# Substitutions in a minibinder against a Dehalococcoidia response regulatory domain

The target is a response regulatory domain-containing protein from a Dehalococcoidia bacterium.

Target sequence: MQEQRRVLVVGRDTDDMDTVTSTLEGSGYSVTGTLHDDIAIDLAASSEFDAILMADMTQKERTELRGEVLRKQPKIKVVQAEGPESVLTLLKQALR

Starting binder: MSEQEIFLMERMEILKEEIRELLEKIRRGLLGEKERRKAKRAMRMDLQNMRQILNILKNMPVSPEKIERYRKEIEELAEEIGNL

The predicted pose of the binder on its target:
């Protein structure tokens, strides 16, 4: 039996973060959320995640965070979403 | 003390300070209703991040006294946030 998949969610908007977290947890994912890129990098350095999901971030912010996180966990899947309605589909495709 | 432990403790202190600043703004009435709700949500997420960092620190060679101090601080902050 497969262990629960672990997802790190980084974003800017608390309402979107609540929605994303509820959606992913309702589908059986273990979600760790943060509003701070530095926290995300430290969590990625200290715990294994199957994916990182970046929400409500600019392209510059995503590029910088991706670089730091991949340095800590080179096999992590990186998922970008513009809103909560697409996160589950994109995450399933990345983790298939 | 490892480099990872140092970074995690610094993050813990930054999160605590951010929560305390938001609590002060709310208590002083410095935020409108929408900003107050967003601040409360942000504080709850920061608190959850503190709990996650504490769990990581528990798996490292960190003194039990430091772990218990952070645990108490987290519970005190949780109570302050819940009393809003």
């Amino acid at each position: 039996m497969q262990e629960q998949r672990r997802v790190l969610v980084v974003g800017r908007d608390t309402d979107d973060m609540d929605t994303v977290t509820s959606t992913l947890e309702g589908s059986g994912y273990s979600v760790t959320g943060t509003l701070h890129d530095d926290i995300a990098i430290d969590l990625a350095a200290s715990s294994e995640f199957d994916a990182i999901l970046m929400a409500d971030m600019t392209q510059k912010e995503r590029t910088e965070l991706r670089g730091e996180v991949l340095r800590k966990q080179p096999k992590i899947k990186v998922v970008q979403a513009e809103g909560p309605e697409s996160v589950l589909t994109l995450l399933k495709q990345a983790l298939r | 003390m490892s480099e990872q432990e140092i970074f995690l403790m610094e993050r813990m202190e930054i999160l605590k300070e951010e929560i305390r600043e938001l609590l002060e703004k709310i208590r002083r009435g410095l935020l409108g209703e929408k900003e107050r709700r967003k601040a409360k949500r942000a504080m709850r997420m920061d608190l959850q991040n503190m709990r996650q960092i504490l769990n990581i620190l528990k798996n490292m060679p960190v003194s039990p006294e430091k772990i218990e101090r952070y645990r108490k601080e987290i519970e005190e902050l949780a109570e302050e946030i819940g009393n809003l």

All structures and binding outcomes here are computed predictions, not measurements.

## Trial 1: K38Y

K38Y is predicted to be damaging relative to the starting binder. K38, on the binder's second helix, forms a salt bridge with D13 in a target loop. With tyrosine there, the complex cannot be modelled reliably. Losing a positive charge beside an acidic patch is a plausible cause.

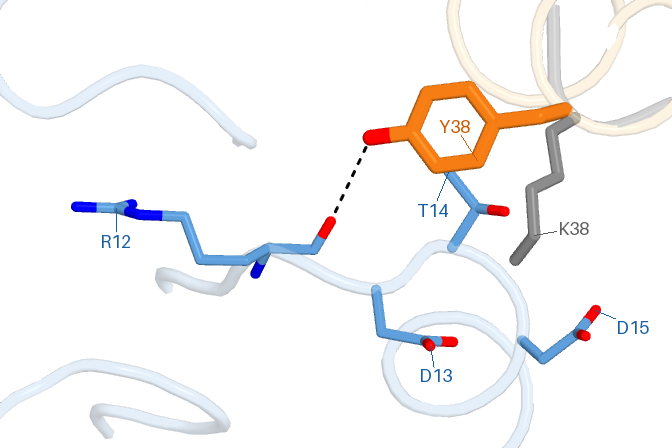
K38Y near target R12, D13, T14 and D15, with the old side chain gray, the new one orange and target residues blue. Here and below, any dashes link polar atoms that lie close in one sampled model; the text counts only contacts that most of the models share.

## Trial 2: N49Q

With N49Q, predicted binding is sharply reduced. N49, also on helix 2, hydrogen bonds to target T34 and the backbone of G33, both in a strand, and rests against T34 and I39. The glutamine variant has no dependable placement. The amide survives, but an extra methylene probably pushes it out of register with the strand.

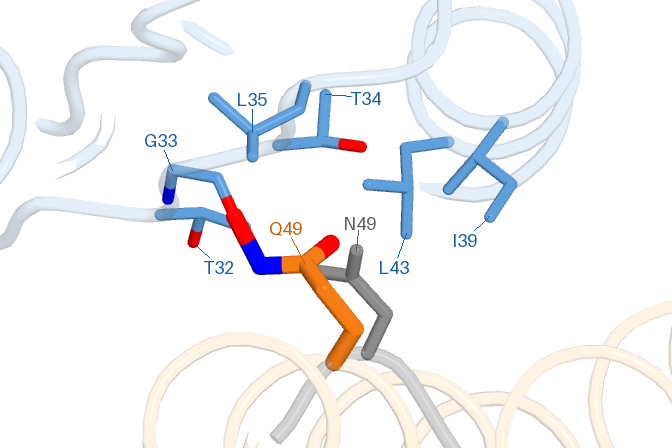
N49Q beside target T32, G33, T34, L35 and I39.

## Trial 3: K38R/P64D

K38R/P64D is predicted to be tolerated, without a gain, so the starting binder stays. R38 keeps the salt bridge to target D13 and adds one to D15. Binder position 64, on helix 3, makes no lasting contact as either residue. Set beside K38Y, this suggests that positive charge is what counts at 38.

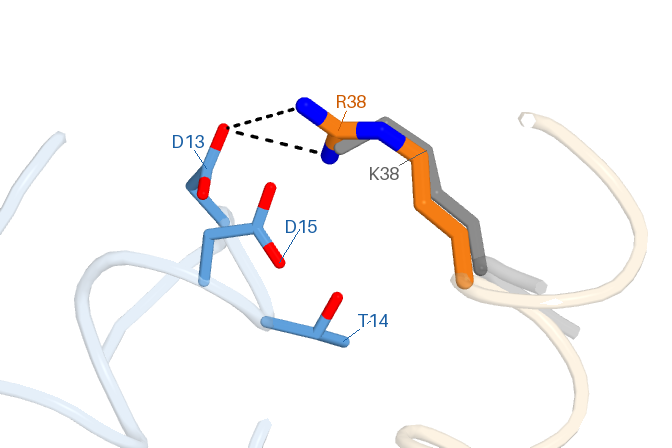
K38R with target D13, T14 and D15.

## Trial 4: N49E

N49E is predicted to be severely damaging. No reliable complex emerges to replace the one in which asparagine bonds to target G33 and T34. Glutamate is as long as glutamine, cannot donate a hydrogen bond when charged, and brings negative charge to an acidic target. Any of these could contribute.

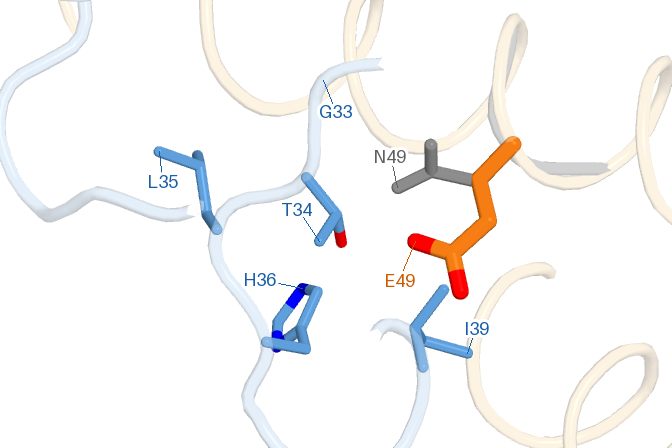
N49E, overlaid on the earlier design's pose, near target G33, T34, L35, H36 and I39.

## Trial 5: R11P

R11P leaves predicted binding essentially unchanged and is not kept. R11, on the binder's first helix, lies against target D38, I39 and D42 and forms a salt bridge with D42. Proline retains only a contact with D42. Elsewhere, binder F7 settles against target D42 and A45, while binder Q4 loses its hydrogen bond to target S46. Since even a helix-straining proline is accepted, the salt bridge looks dispensable.

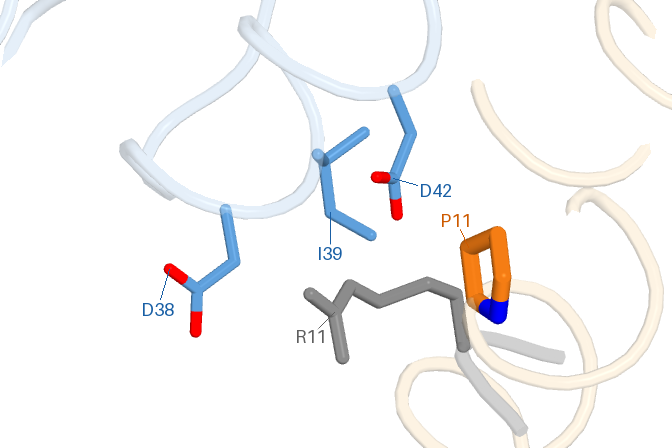
R11P facing target D38, I39 and D42.

## Trial 6: M45F

Predicted binding is greatly improved by M45F, which becomes the best design so far. On helix 2, the methionine contacts target M17, G33, T34 and L35, and phenylalanine keeps M17, G33 and L35. No new partner explains the gain. A broad, rigid ring may simply cover this largely nonpolar patch better than a flexible chain does.

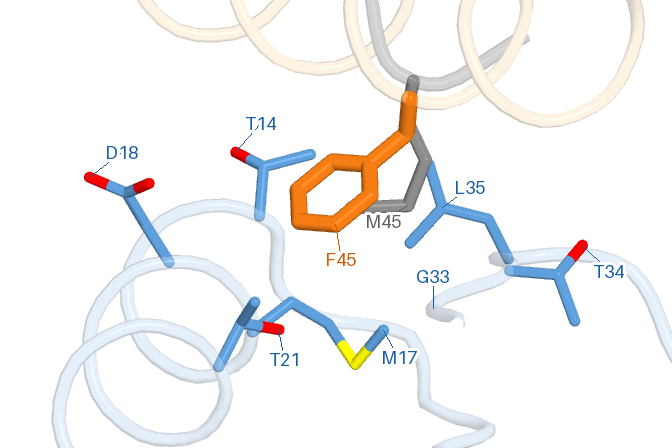
M45F among target M17, D18, T21, G33, T34 and L35.

## Trial 7: Q4T/F45L

Q4T/F45L is predicted to be damaging, and the M45F design stays. Threonine at binder position 4 loses glutamine's hydrogen bond to target S46 and finds no regular partner. L45 touches target L35 but not M17 or G33. Both side chains seem to fall short, though their separate costs are unknown.

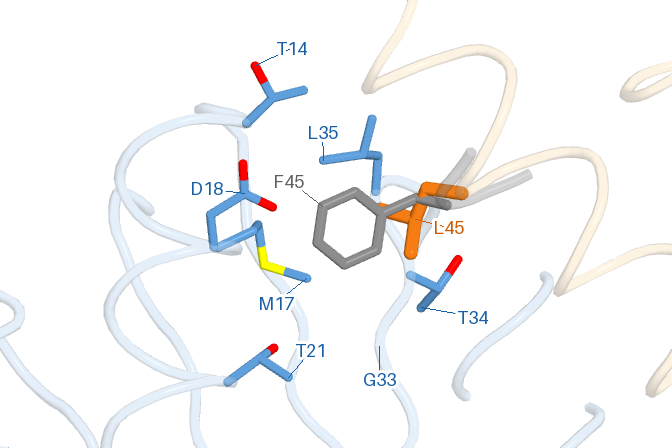
F45L near target M17, G33, T34 and L35.

## Trial 8: Q4L/R41K

Q4L/R41K is predicted to be advantageous, and both substitutions join F45 in the best design so far. L4, near the start of helix 1, trades the hydrogen bond to target S46 for close contact with A45 and S46. K41, on helix 2, preserves arginine's contact with target T14 and its salt bridges to D15 and D18, and also lies against D18. A snugger fit at either site could be responsible.

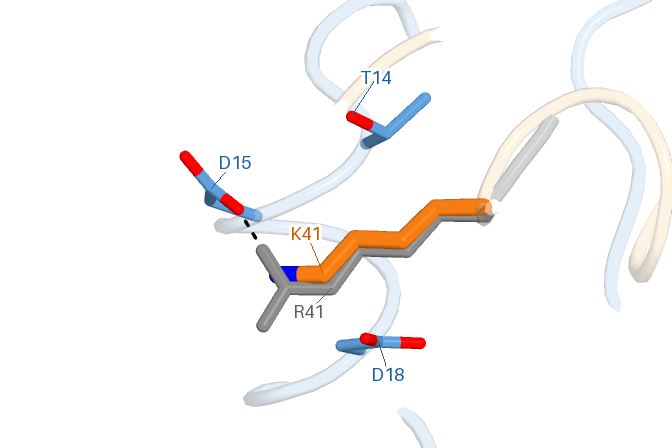
R41K with target T14, D15 and D18.

## Trial 9: E18D

E18D reduces predicted binding and is dropped. Binder E18, on helix 1, hydrogen bonds to H36 in a target loop, whereas aspartate only grazes it. The charge is the same, so the shorter reach is the likely problem.

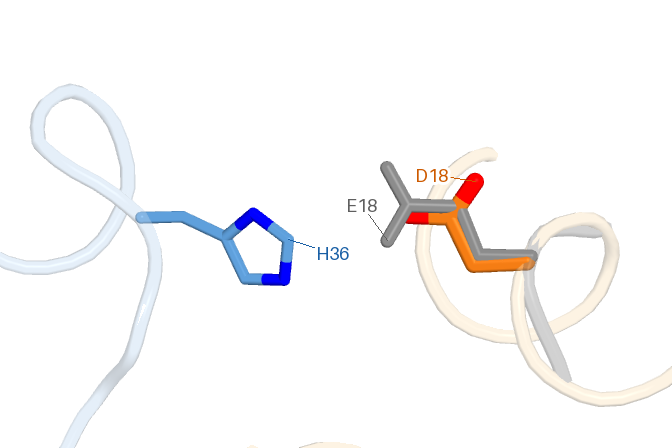
E18D opposite target H36.

## Trial 10: F7H/F45N

For F7H/F45N, predicted binding is much reduced. Binder F7 only brushes target D42, while H7 leans on it and forms a hydrogen bond. In the best design so far, F45 spans target M17, D18, T21, G33 and L35. N45 keeps L35 and bonds to the G33 backbone but gives up the rest. Binder L4 also loses target A45, and binder K41 no longer nestles against target D18.

The new hydrogen bonds do not rescue the pair. Losing the ring is the likelier cause, although neither substitution is tested alone.

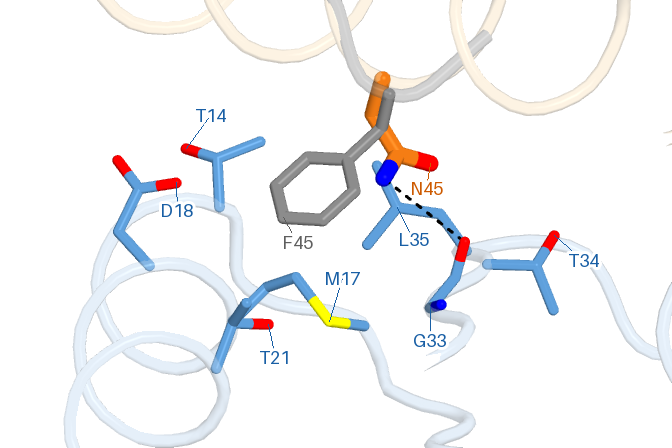
F45N among target M17, D18, T21, G33 and L35.

## Trial 11: L15K/K41R

L15K/K41R is predicted to be strongly damaging. Beforehand, binder L15 on helix 1 sits against target I39, and binder K41 pairs with target D15 and D18. Afterwards, the binder's placement is too uncertain to read contacts from. Earlier designs accommodate R41, so suspicion falls on putting a charged lysine against a hydrophobic isoleucine, but the trial does not isolate that.

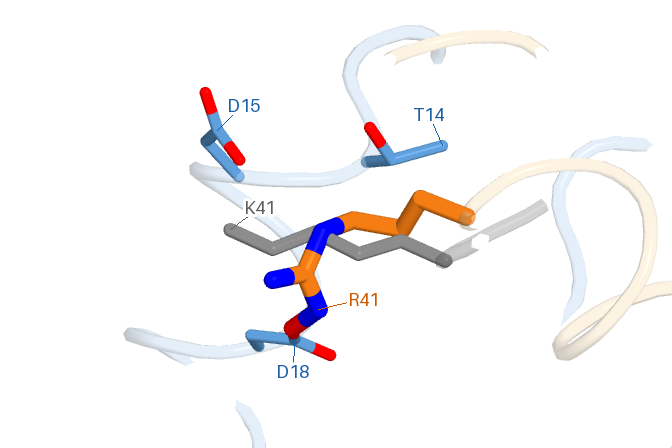
K41R near target T14, D15 and D18.

## Trial 12: R11G

R11G improves predicted binding and is carried into the best design so far. Arginine's contacts with target D38 and I39 and its salt bridge to D42 give way to a glycine that merely skims I39 and D42. The contacts alone do not explain the gain. Perhaps removing a bulky side chain lets the helix settle more comfortably, a benefit that proline's backbone strain could have cancelled.

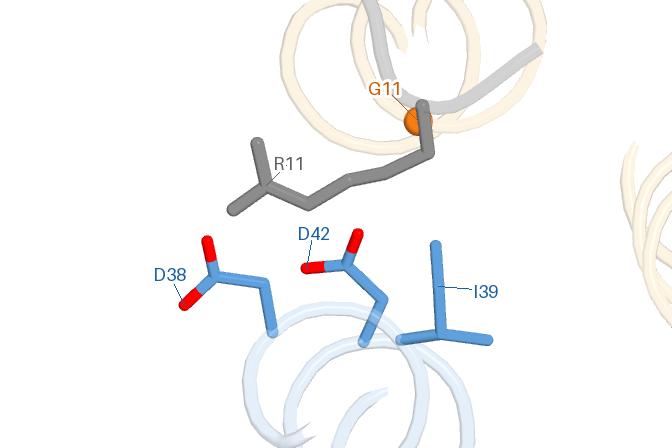
R11G facing target D38, I39 and D42.

## Trial 13: N49G

Predicted binding is heavily reduced with N49G. Glycine loses the hydrogen bonds to target G33 and T34 and the fit against T34 and I39, and binder F45 slips away from target L35. With longer side chains and no side chain all faring badly, asparagine's particular length and amide appear to anchor helix 2.

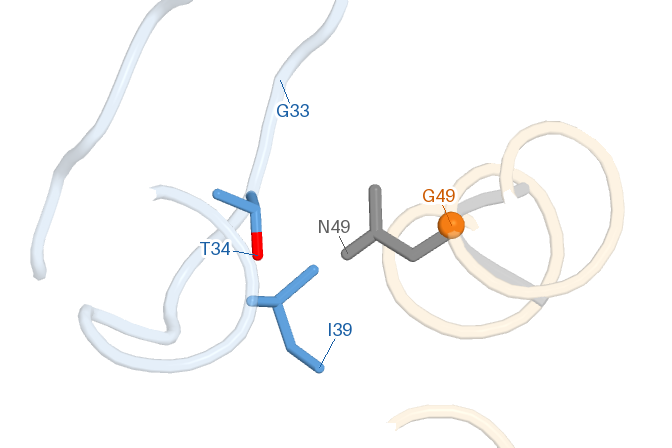
N49G beside target G33, T34 and I39.

## Trial 14: I14F

I14F is predicted to be advantageous and gives a new best design so far. Isoleucine at this helix 1 position has no consistent target contact, but phenylalanine reaches target H36. An aromatic ring is a good partner for histidine, and the added surface probably accounts for the gain.

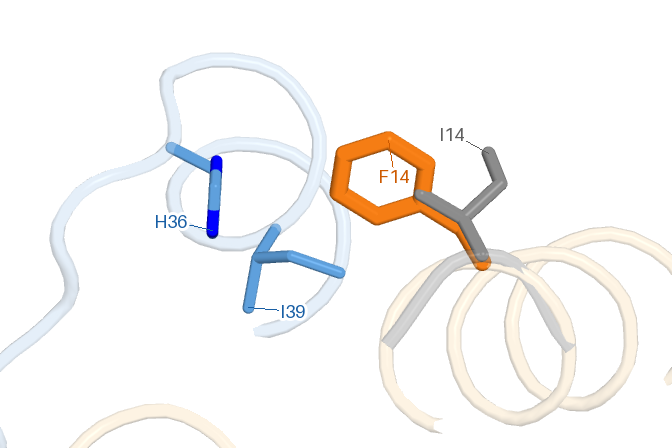
I14F with target H36 and I39.

## Trial 15: M9L/N55S

Predicted binding is about unchanged with M9L/N55S, and neither substitution is kept. Binder positions 9 and 55, on helices 1 and 2, make no sustained target contact before or after, which fits the lack of effect.

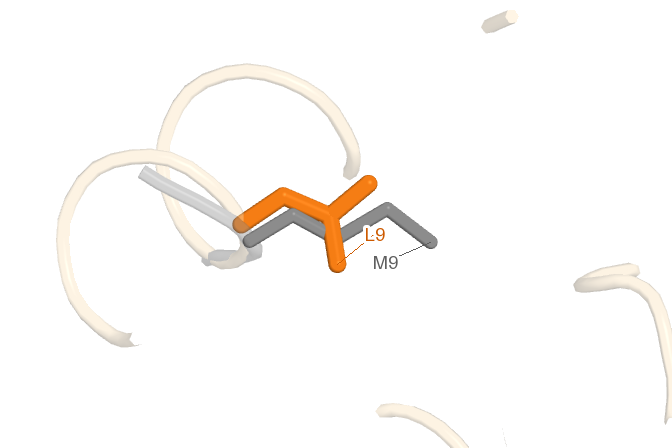
M9L, with no target residue close enough to be drawn.

## Trial 16: Q52L

Q52L is predicted to be tolerated but does not displace the best design so far. On helix 2, leucine firms up glutamine's glancing contact with target T32 and L43. However, binder F45 loses target L35, so the gain at one site may be offset at the other.

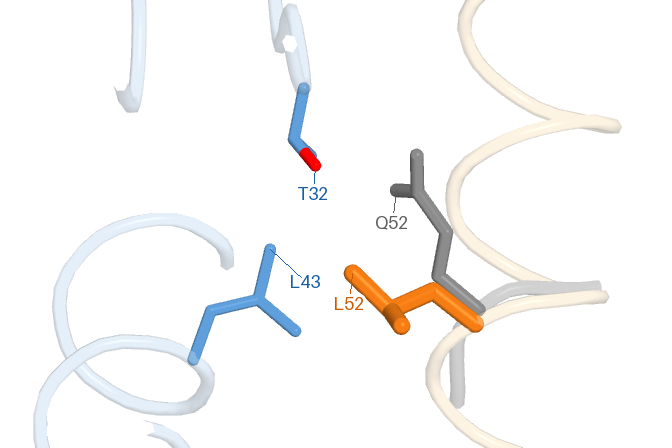
Q52L against target T32 and L43.

## Trial 17: D46Y

With D46Y, predicted binding is reduced. Binder D46, on helix 2, hydrogen bonds to target H36. Tyrosine also bonds to H36 and adds contact with L35 and H36, so the contacts offer no explanation for the loss. The histidine may prefer a compact, charged partner here.

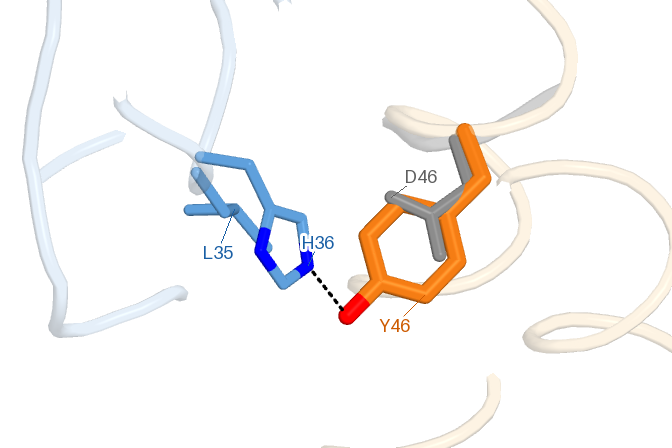
D46Y beside target L35 and H36.

## Trial 18: D46T

D46T is predicted to be highly damaging. Threonine loses the hydrogen bond to target H36 and hardly reaches it. One reading that fits both replacements is that the carboxylate is best, tyrosine partly compensates by keeping a bond, and threonine supplies neither charge nor bond.

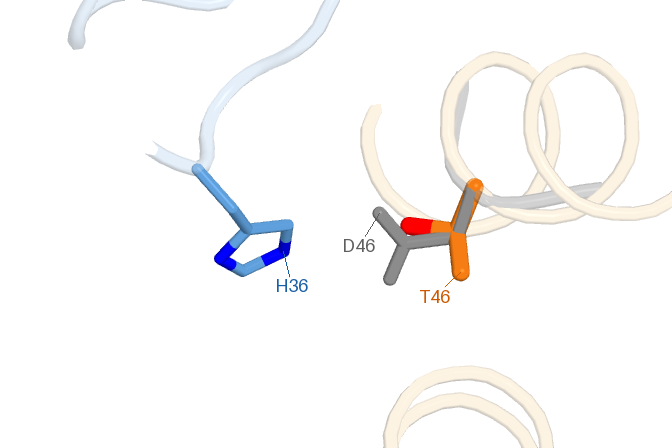
D46T opposite target H36.

## The final design

The best design overall carries Q4L/R11G/I14F/R41K/M45F. Its predicted binding is greatly improved over the start, and its interface is modelled with confidence.

Final binder: MSELEIFLMEGMEFLKEEIRELLEKIRRGLLGEKERRKAKKAMRFDLQNMRQILNILKNMPVSPEKIERYRKEIEELAEEIGNL

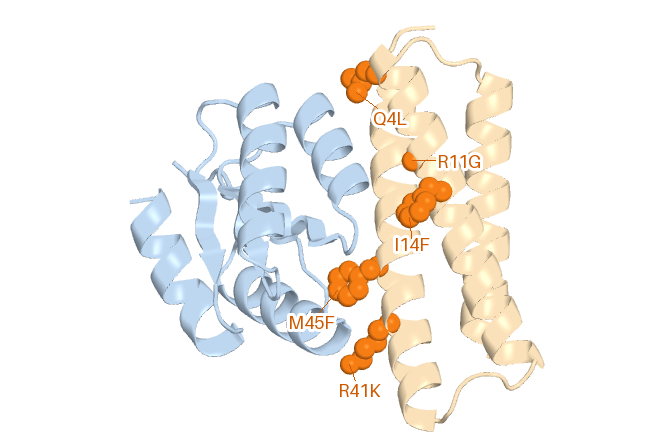
The final complex, with the target pale blue, the binder pale orange and side chains that differ from the start as orange spheres.

## What this target wants from a binder

The predictions favor an interface centered on binder helix 2. Position 49 wants asparagine, bonded to target T34 and the G33 backbone. Position 45 wants a broad hydrophobic side chain over target M17, D18 and L35, and phenylalanine there gives the largest gain. Binder R37, K38 and K41 supply positive charge to the acidic patch of target D13, D15 and D18.

Around target H36, the predictions favor aspartate at binder position 46 and phenylalanine at 14. Glutamate beats aspartate at 18, although its hydrogen bond is not evident in the final model. Hydrophobic residues complete the interface, with binder L15 against target I39 and binder L4 and I56 against target S46. Position 11 does best as glycine, without a salt bridge to target D42.

The predictions argue against glutamine, glutamate or glycine at binder position 49, tyrosine at 38, and tyrosine or threonine at 46. Leucine or asparagine at 45 and lysine at 15 also look unfavorable, though each is seen only in a pair. Extra contacts alone are a poor guide, since those made by R38, L52 and Y46 bring no predicted improvement.